Researcher: The target is a UspA domain-containing protein from Actinomycetota.

Target sequence: MRIVLAVKPGTDQPWITDAVARLARQTGASVAVVAVDHVELERFSPAPRTVFVQSARESADLAAQRLTAAGIDADATVRSGRPLEGTLAFAEEQQADLIVVGASTRPAVAERLLGSVPLELIKRSARPVLVITHP

Starting binder: MVKLFVDKKGLEEEVKLPGIDLDEMSAKQLFKLGAQVKANDPDIPQYMVMIDPAEYDYEEYQKKDQ

Predicted complex (target, then binder):
Amino acid sequence: MRIVLAVKPGTDQPWITDAVARLARQTGASVAVVAVDHVELERFSPAPRTVFVQSARESADLAAQRLTAAGIDADATVRSGRPLEGTLAFAEEQQADLIVVGASTRPAVAERLLGSVPLELIKRSARPVLVITHP
Amino acid sequence: MVKLFVDKKGLEEEVKLPGIDLDEMSAKQLFKLGAQVKANDPDIPQYMVMIDPAEYDYEEYQKKDQ
């Protein structure tokens, strides 16, 4: 079983990696972590591109390190582009059985999830999607 | 196919609610249900929603929130 975990650059979300570790242990899955460096945001920021790429790298590496520390076969990859398309393309390359993402949006404002990457994945993925919510 | 999972005392458990068909719920309804399950049980710090697109039409079910 192959899980693709999409992590948000610039974040450390152990509540996601902990849940993925439990799932991977129960299923025997390996995990491919991806962080997509959002190139459109870089164009409108005064920060240099290296800041955005390093942010994505750090987030992907941290998630993979937490998974490997939990005994899970995991690796990390950084892509540049649009988060939705980059995640879908990576999942196709990995032949993922499941795409996992986190959501930080409060449930009471579920309609504001419509433009978010988790809901866009649900709309457009040809593969099962697991959305892990914020505690 | 839609499934709702909770983390309860470090174990993922599928939530099964008699009389409720999760496959007929919109995304808004699913996340509201998960939040209610979490709010009603202090031993549940987190919930998760799984959606298999082969068995779920997000846009069709989204119209049910109208």
């Amino acid at each position: 079983m192959r899980i693709v975990l999409a992590v948000k650059p610039g974040t450390d979300q152990p509540w996601i990696t902990d849940a993925v570790a439990r799932l991977a242990r129960q299923t025997g899955a390996s995990v491919a972590v991806v962080a997509v460096d959002h190139v459109e945001l870089e164009r409108f920021s005064p920060a240099p591109r290296t800041v955005f790429v390093q942010s994505a790298r750090e987030s992907a590496d941290l998630a993979a390190q937490r998974l490997t520390a939990a005994g899970i076969d995991a690796d990390a990859t950084v892509r540049s582009g649009r988060p939705l398309e980059g995640t879908l393309a990576f999942a196709e390359e990995q032949q993922a059985d499941l795409i996992v993402v986190g959501a930080s949006t409060r449930p009471a404002v579920a309609e504001r999830l419509l433009g978010s990457v988790p809901l866009e994945l649900i709309k457009r993925s040809a593969r099962p999607v697991l959305v892990i919510t914020h505690p | 196919m839609v499934k709702l999972f909770v983390d309860k005392k470090g174990l993922e458990e599928e939530v099964k609610l008699p009389g409720i068909d999760l496959d007929e719920m919109s995304a808004k309804q699913l996340f509201k249900l998960g939040a209610q399950v979490k709010a009603n049980d202090p031993d549940i710090p987190q919930y998760m929603v799984m959606i298999d697109p082969a068995e779920y039409d997000y846009e069709e079910y989204q119209k049910k929130d109208q």

Modeller: Every structure and binding outcome here is predicted, and none comes from measurement.

Researcher: With the starting binder as the template, does F31R reduce affinity for the target?

Modeller: Yes, predicted affinity decreases. F31, in the binder's first helix, rests against target L113, V131 and T133. With arginine, the binder has no reliable placement, probably because this largely nonpolar patch suits an aromatic ring better than a charged group.

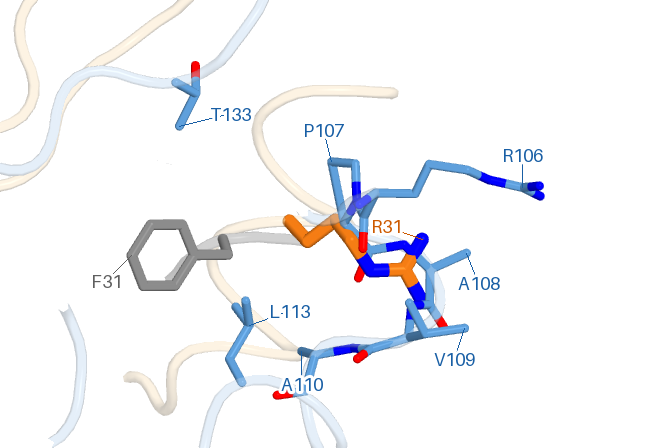
F31R laid onto the template's pose near target L113 and T133, with the old side chain gray, the new one orange and target residues blue. Only one of the repeated predictions is pictured each time, with dashes for its possible hydrogen bonds; only those that persist from model to model count as bonds in the text.

Researcher: What consequence does P53I have for binding?

Modeller: Modelled binding becomes weaker. P53 sits in a loop just after the binder's third strand and touches target S125, A126 and R127. The mutant's pose is uncertain, but proline's rigid ring may hold a bend that isoleucine cannot.

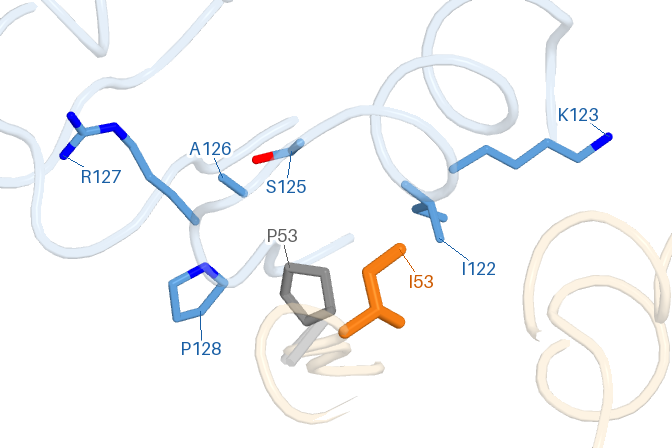
P53I beside target S125, A126 and R127.

Researcher: I'm worried Y47F might wreck binding. Should I be?

Modeller: No, it is predicted to leave binding about the same, and the template keeps Y47. Either residue, in the binder's third strand, lies against target T133 and hydrogen-bonds to it through the backbone. Tyrosine's hydroxyl therefore seems dispensable.

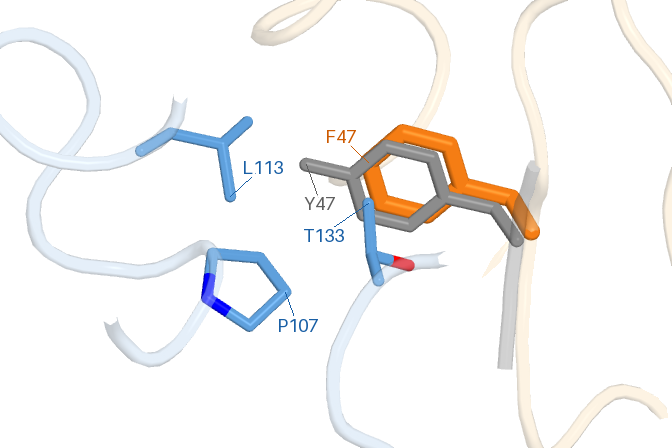
Y47F with target P107, L113 and T133.

Researcher: Compare Q46R with the template: which binds more tightly?

Modeller: The template does, by prediction. Q46, in the binder's third strand, hydrogen-bonds to the backbone of target W15 and T133 and touches I132. The mutant cannot be placed with confidence; arginine may be too long to reproduce the amide's bonding geometry.

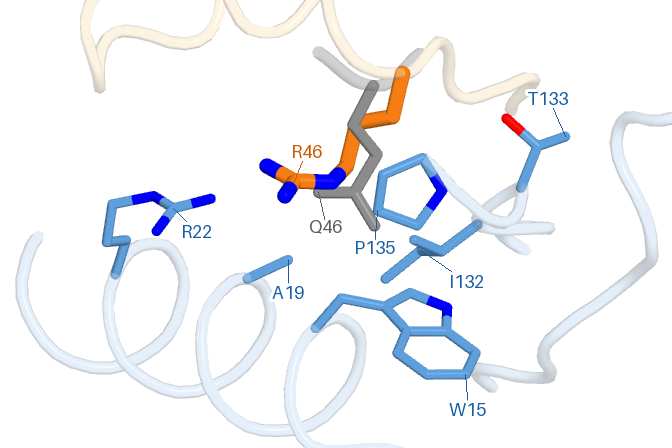
Q46R among target W15, I132 and T133.

Researcher: Does V49I reduce the binder's affinity?

Modeller: No, computed affinity increases, and this mutant becomes the template. Both residues pair the binder's third strand with target V131 through a backbone hydrogen bond, so the contacts don't explain the gain. Isoleucine may fill space better while keeping the branched shape that favors strands.

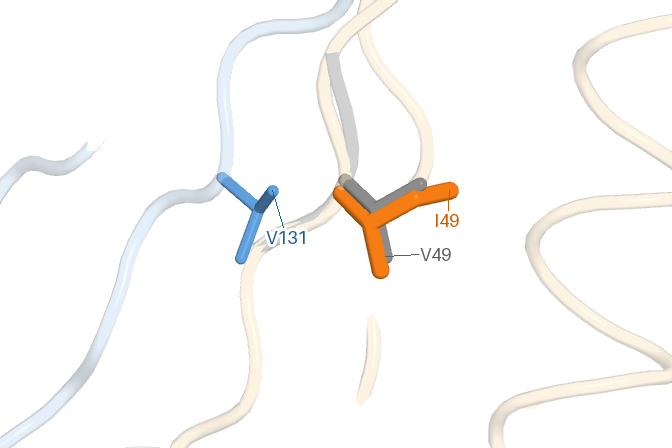
V49I next to target V131.

Researcher: What does D7P do to binding?

Modeller: Predicted binding weakens. D7, in the binder's first strand, forms a salt bridge with target R22, which proline only grazes. Binder L11 and E12 gain contacts around target L23 and Q26, but binder Q46 loses its bond to W15, and Y47 its contact with target P107. Both the lost charge and proline's poor fit in strands could contribute.

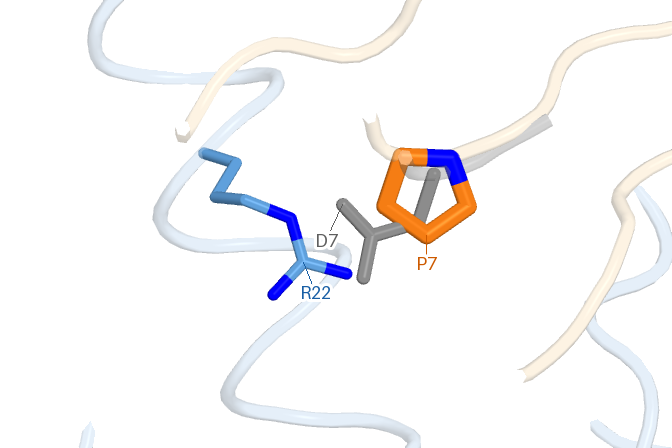
D7P next to target R22.

Researcher: Should I worry that I49Q might spoil binding?

Modeller: Yes, binding is predicted to worsen greatly. Binder I49 pairs with the backbone of target V131, whereas the mutant has no dependable pose. Glutamine could make the same backbone bond, so its polar, flexible side chain is the likelier problem.

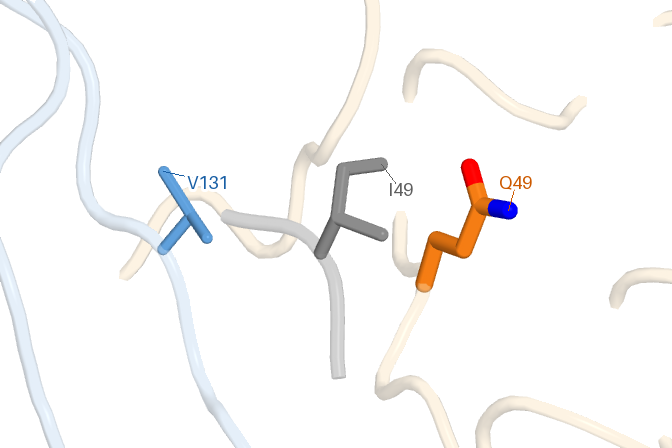
I49Q beside target V131.

Researcher: Which binds more tightly, Y47N or the template?

Modeller: The template, by a wide predicted margin. Binder Y47 lies against target P107 and T133 and bonds to T133 through its backbone; asparagine leaves the complex uncertain. Since phenylalanine is tolerated, the large ring seems to be what matters.

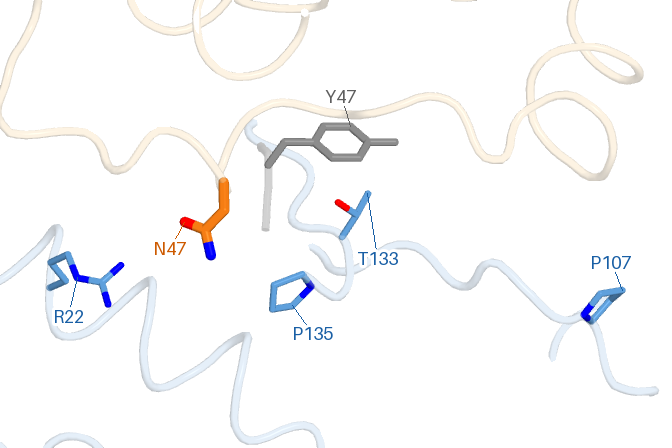
Y47N with target P107, T133 and P135.

Researcher: Does I49F lower affinity?

Modeller: Yes, modelled affinity falls sharply. The template's pairing with target V131 gives way to an unreliable pose. Being hydrophobic is apparently not enough at binder position 49: a ring may be too bulky where valine and isoleucine fit.

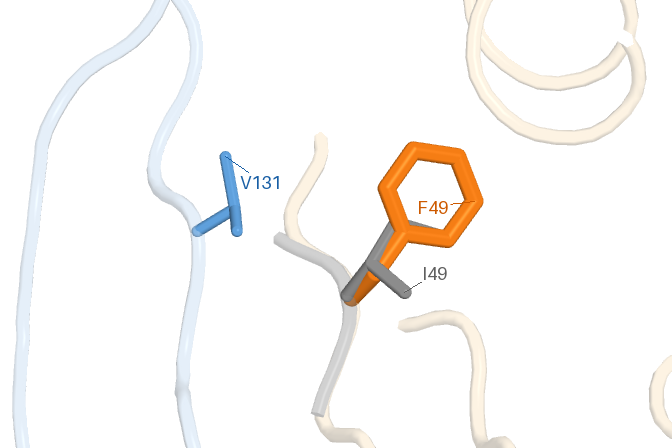
I49F alongside target V131.

Researcher: What effect does F31N have on binding?

Modeller: Binding is computed to be weaker. Binder F31 contacts target L113, I122, V131 and T133. Asparagine keeps L113, touches L119 and hydrogen-bonds to the backbone of target L114 and G115. Elsewhere, binder Q46 gains target P135 as K38 loses it, and Y47 leaves target P107. The new polar bonds apparently cannot replace the ring's packing, consistent with F31R.

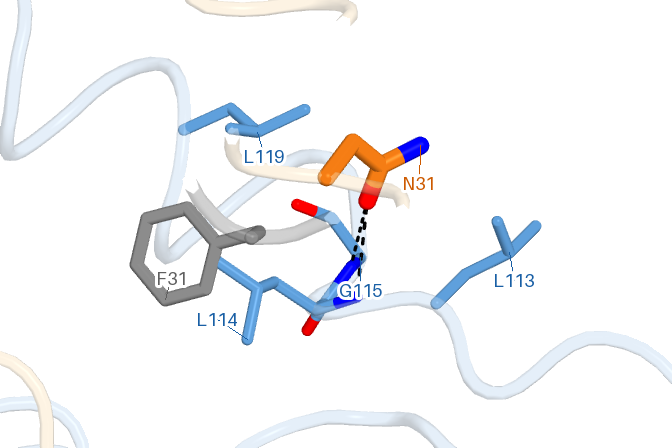
F31N, with the old binder laid onto the new pose, near target L113, L114, G115 and L119.

Researcher: I'm concerned K28Q might harm binding. Should I be?

Modeller: Yes, binding is expected to worsen. K28, in the binder's first helix, lies against target E111. Glutamine only brushes target L119, and binder Y47 loses contact with P107. Lysine's positive charge probably suits the acidic E111 better than a neutral amide does.

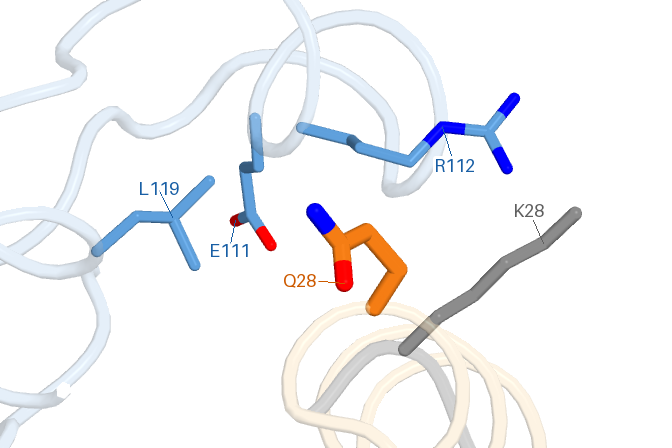
K28Q with target E111, R112 and L119.

Researcher: Between M48V and the template, which binds more tightly?

Modeller: The template is predicted to bind far more tightly. M48, in the binder's third strand, presses against target I132, and the mutant has no convincing placement. Valine favors strands, but may lack methionine's reach and flexibility.

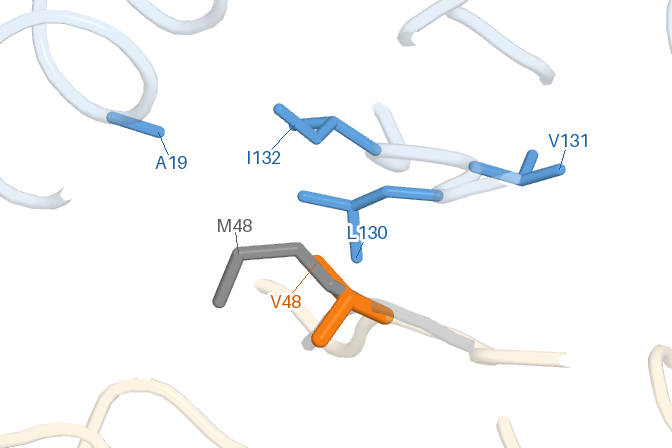
M48V near target A19, L130 and I132.

Researcher: Does E12V reduce affinity for the target?

Modeller: No, predicted affinity rises, and E12V joins V49I in the template. E12, in the binder's second strand, forms a salt bridge with target R22. Valine instead nestles against R22 and L23, and its backbone bonds to target Q26. Binder D7 and M50 gain packing with target R22 and L98 respectively, while Y47 loses P107. Nonpolar contact with this target helix may be worth more than a second salt bridge to R22.

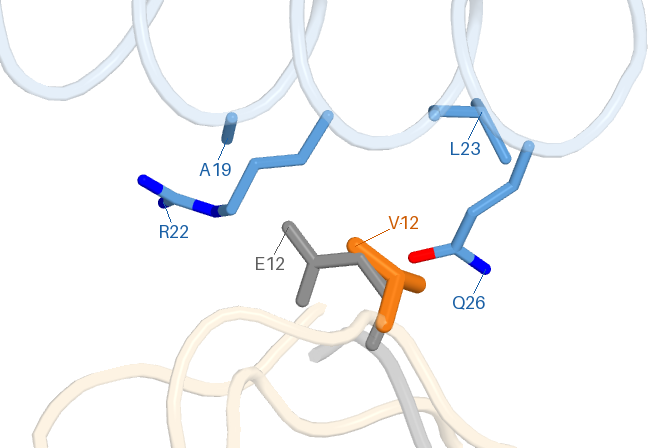
E12V beside target R22, L23 and Q26.

Researcher: What consequence does Y61Q have?

Modeller: Modelled binding becomes much stronger, and the template takes this mutation too. Neither residue, in the binder's second helix, touches the target consistently. Elsewhere, binder K28 gains packing with target E111, and binder Q46 trades a hydrogen bond to R22 for contact with I132. The effect may be indirect, and these shifts don't clearly explain its size.

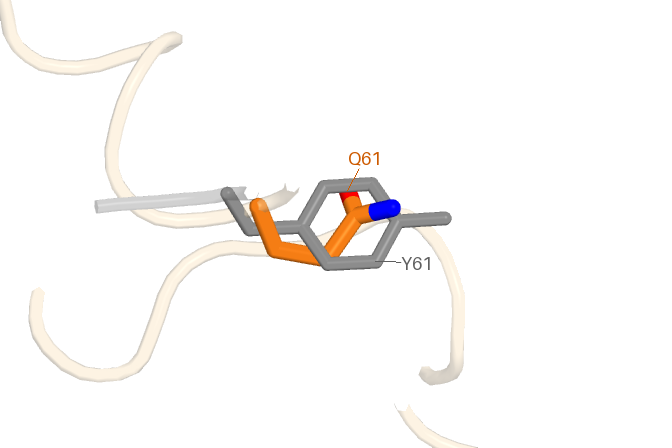
Y61Q, with no target residue close enough to be drawn.

Researcher: Should I be worried about K38T?

Modeller: Yes, binding is predicted to worsen. K38, in the binder's first helix, rests on target P135, whereas threonine merely skims target P107. The shorter side chain probably cannot span the gap to P135.

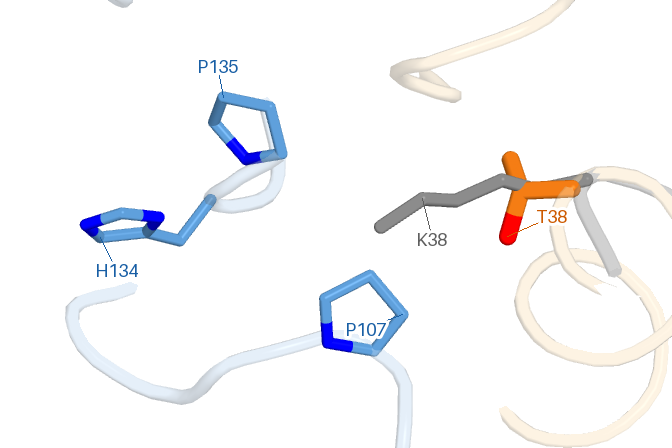
K38T near target P107, H134 and P135.

Researcher: Compare P45V with the template: which holds the target more tightly?

Modeller: The template does, in the predictions. P45, in the loop before the binder's third strand, hardly reaches target P135. Valine makes fuller contact there, but neighboring Q46 loses its packing against target I132. Proline may matter more for positioning the strand than for touching the target.

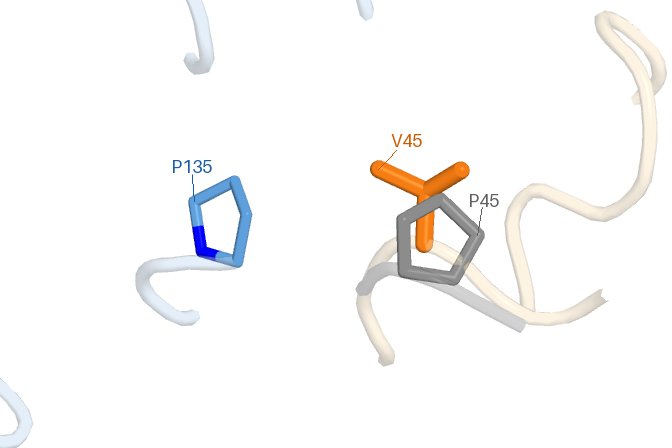
P45V next to target P135.

Researcher: Which design ranks best overall?

Modeller: V49I+E12V+Y61Q, which has a confidently modelled interface and is predicted to bind far better than the starting binder.

Its sequence: MVKLFVDKKGLVEEVKLPGIDLDEMSAKQLFKLGAQVKANDPDIPQYMIMIDPAEYDYEEQQKKDQ

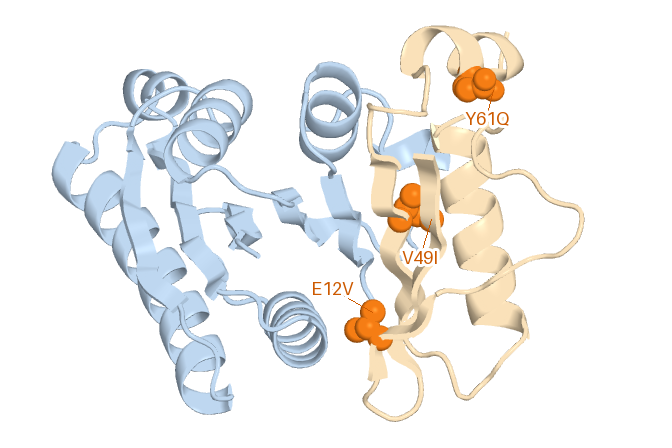
The final complex, with the target pale blue, the binder pale orange and the side chains of V49I+E12V+Y61Q as orange spheres.

Researcher: What does this target want from a binder?

Modeller: The predictions favor a strand whose backbone pairs binder positions 47, 49 and 51 with target T133, V131 and V129. Along it, they prefer glutamine at 46 for hydrogen bonding, an aromatic ring at 47, methionine at 48 and isoleucine at 49, with prolines flanking it at 45 and 53. Binder M50, I51 and Y58 add packing against target L130, I122 and K123, though no mutant tests them.

Around that strand, they favor binder F31 on the target's nonpolar patch, lysines at 28 and 38 reaching target E111 and P135, aspartate at 7 for target R22, and valine at 12 against target L23. Glutamine is preferred to tyrosine at binder position 61, despite making no steady contact.

The changes to avoid most are glutamine or phenylalanine at 49, asparagine at 47 and valine at 48. All the largest predicted losses fall in this short stretch of the pairing strand.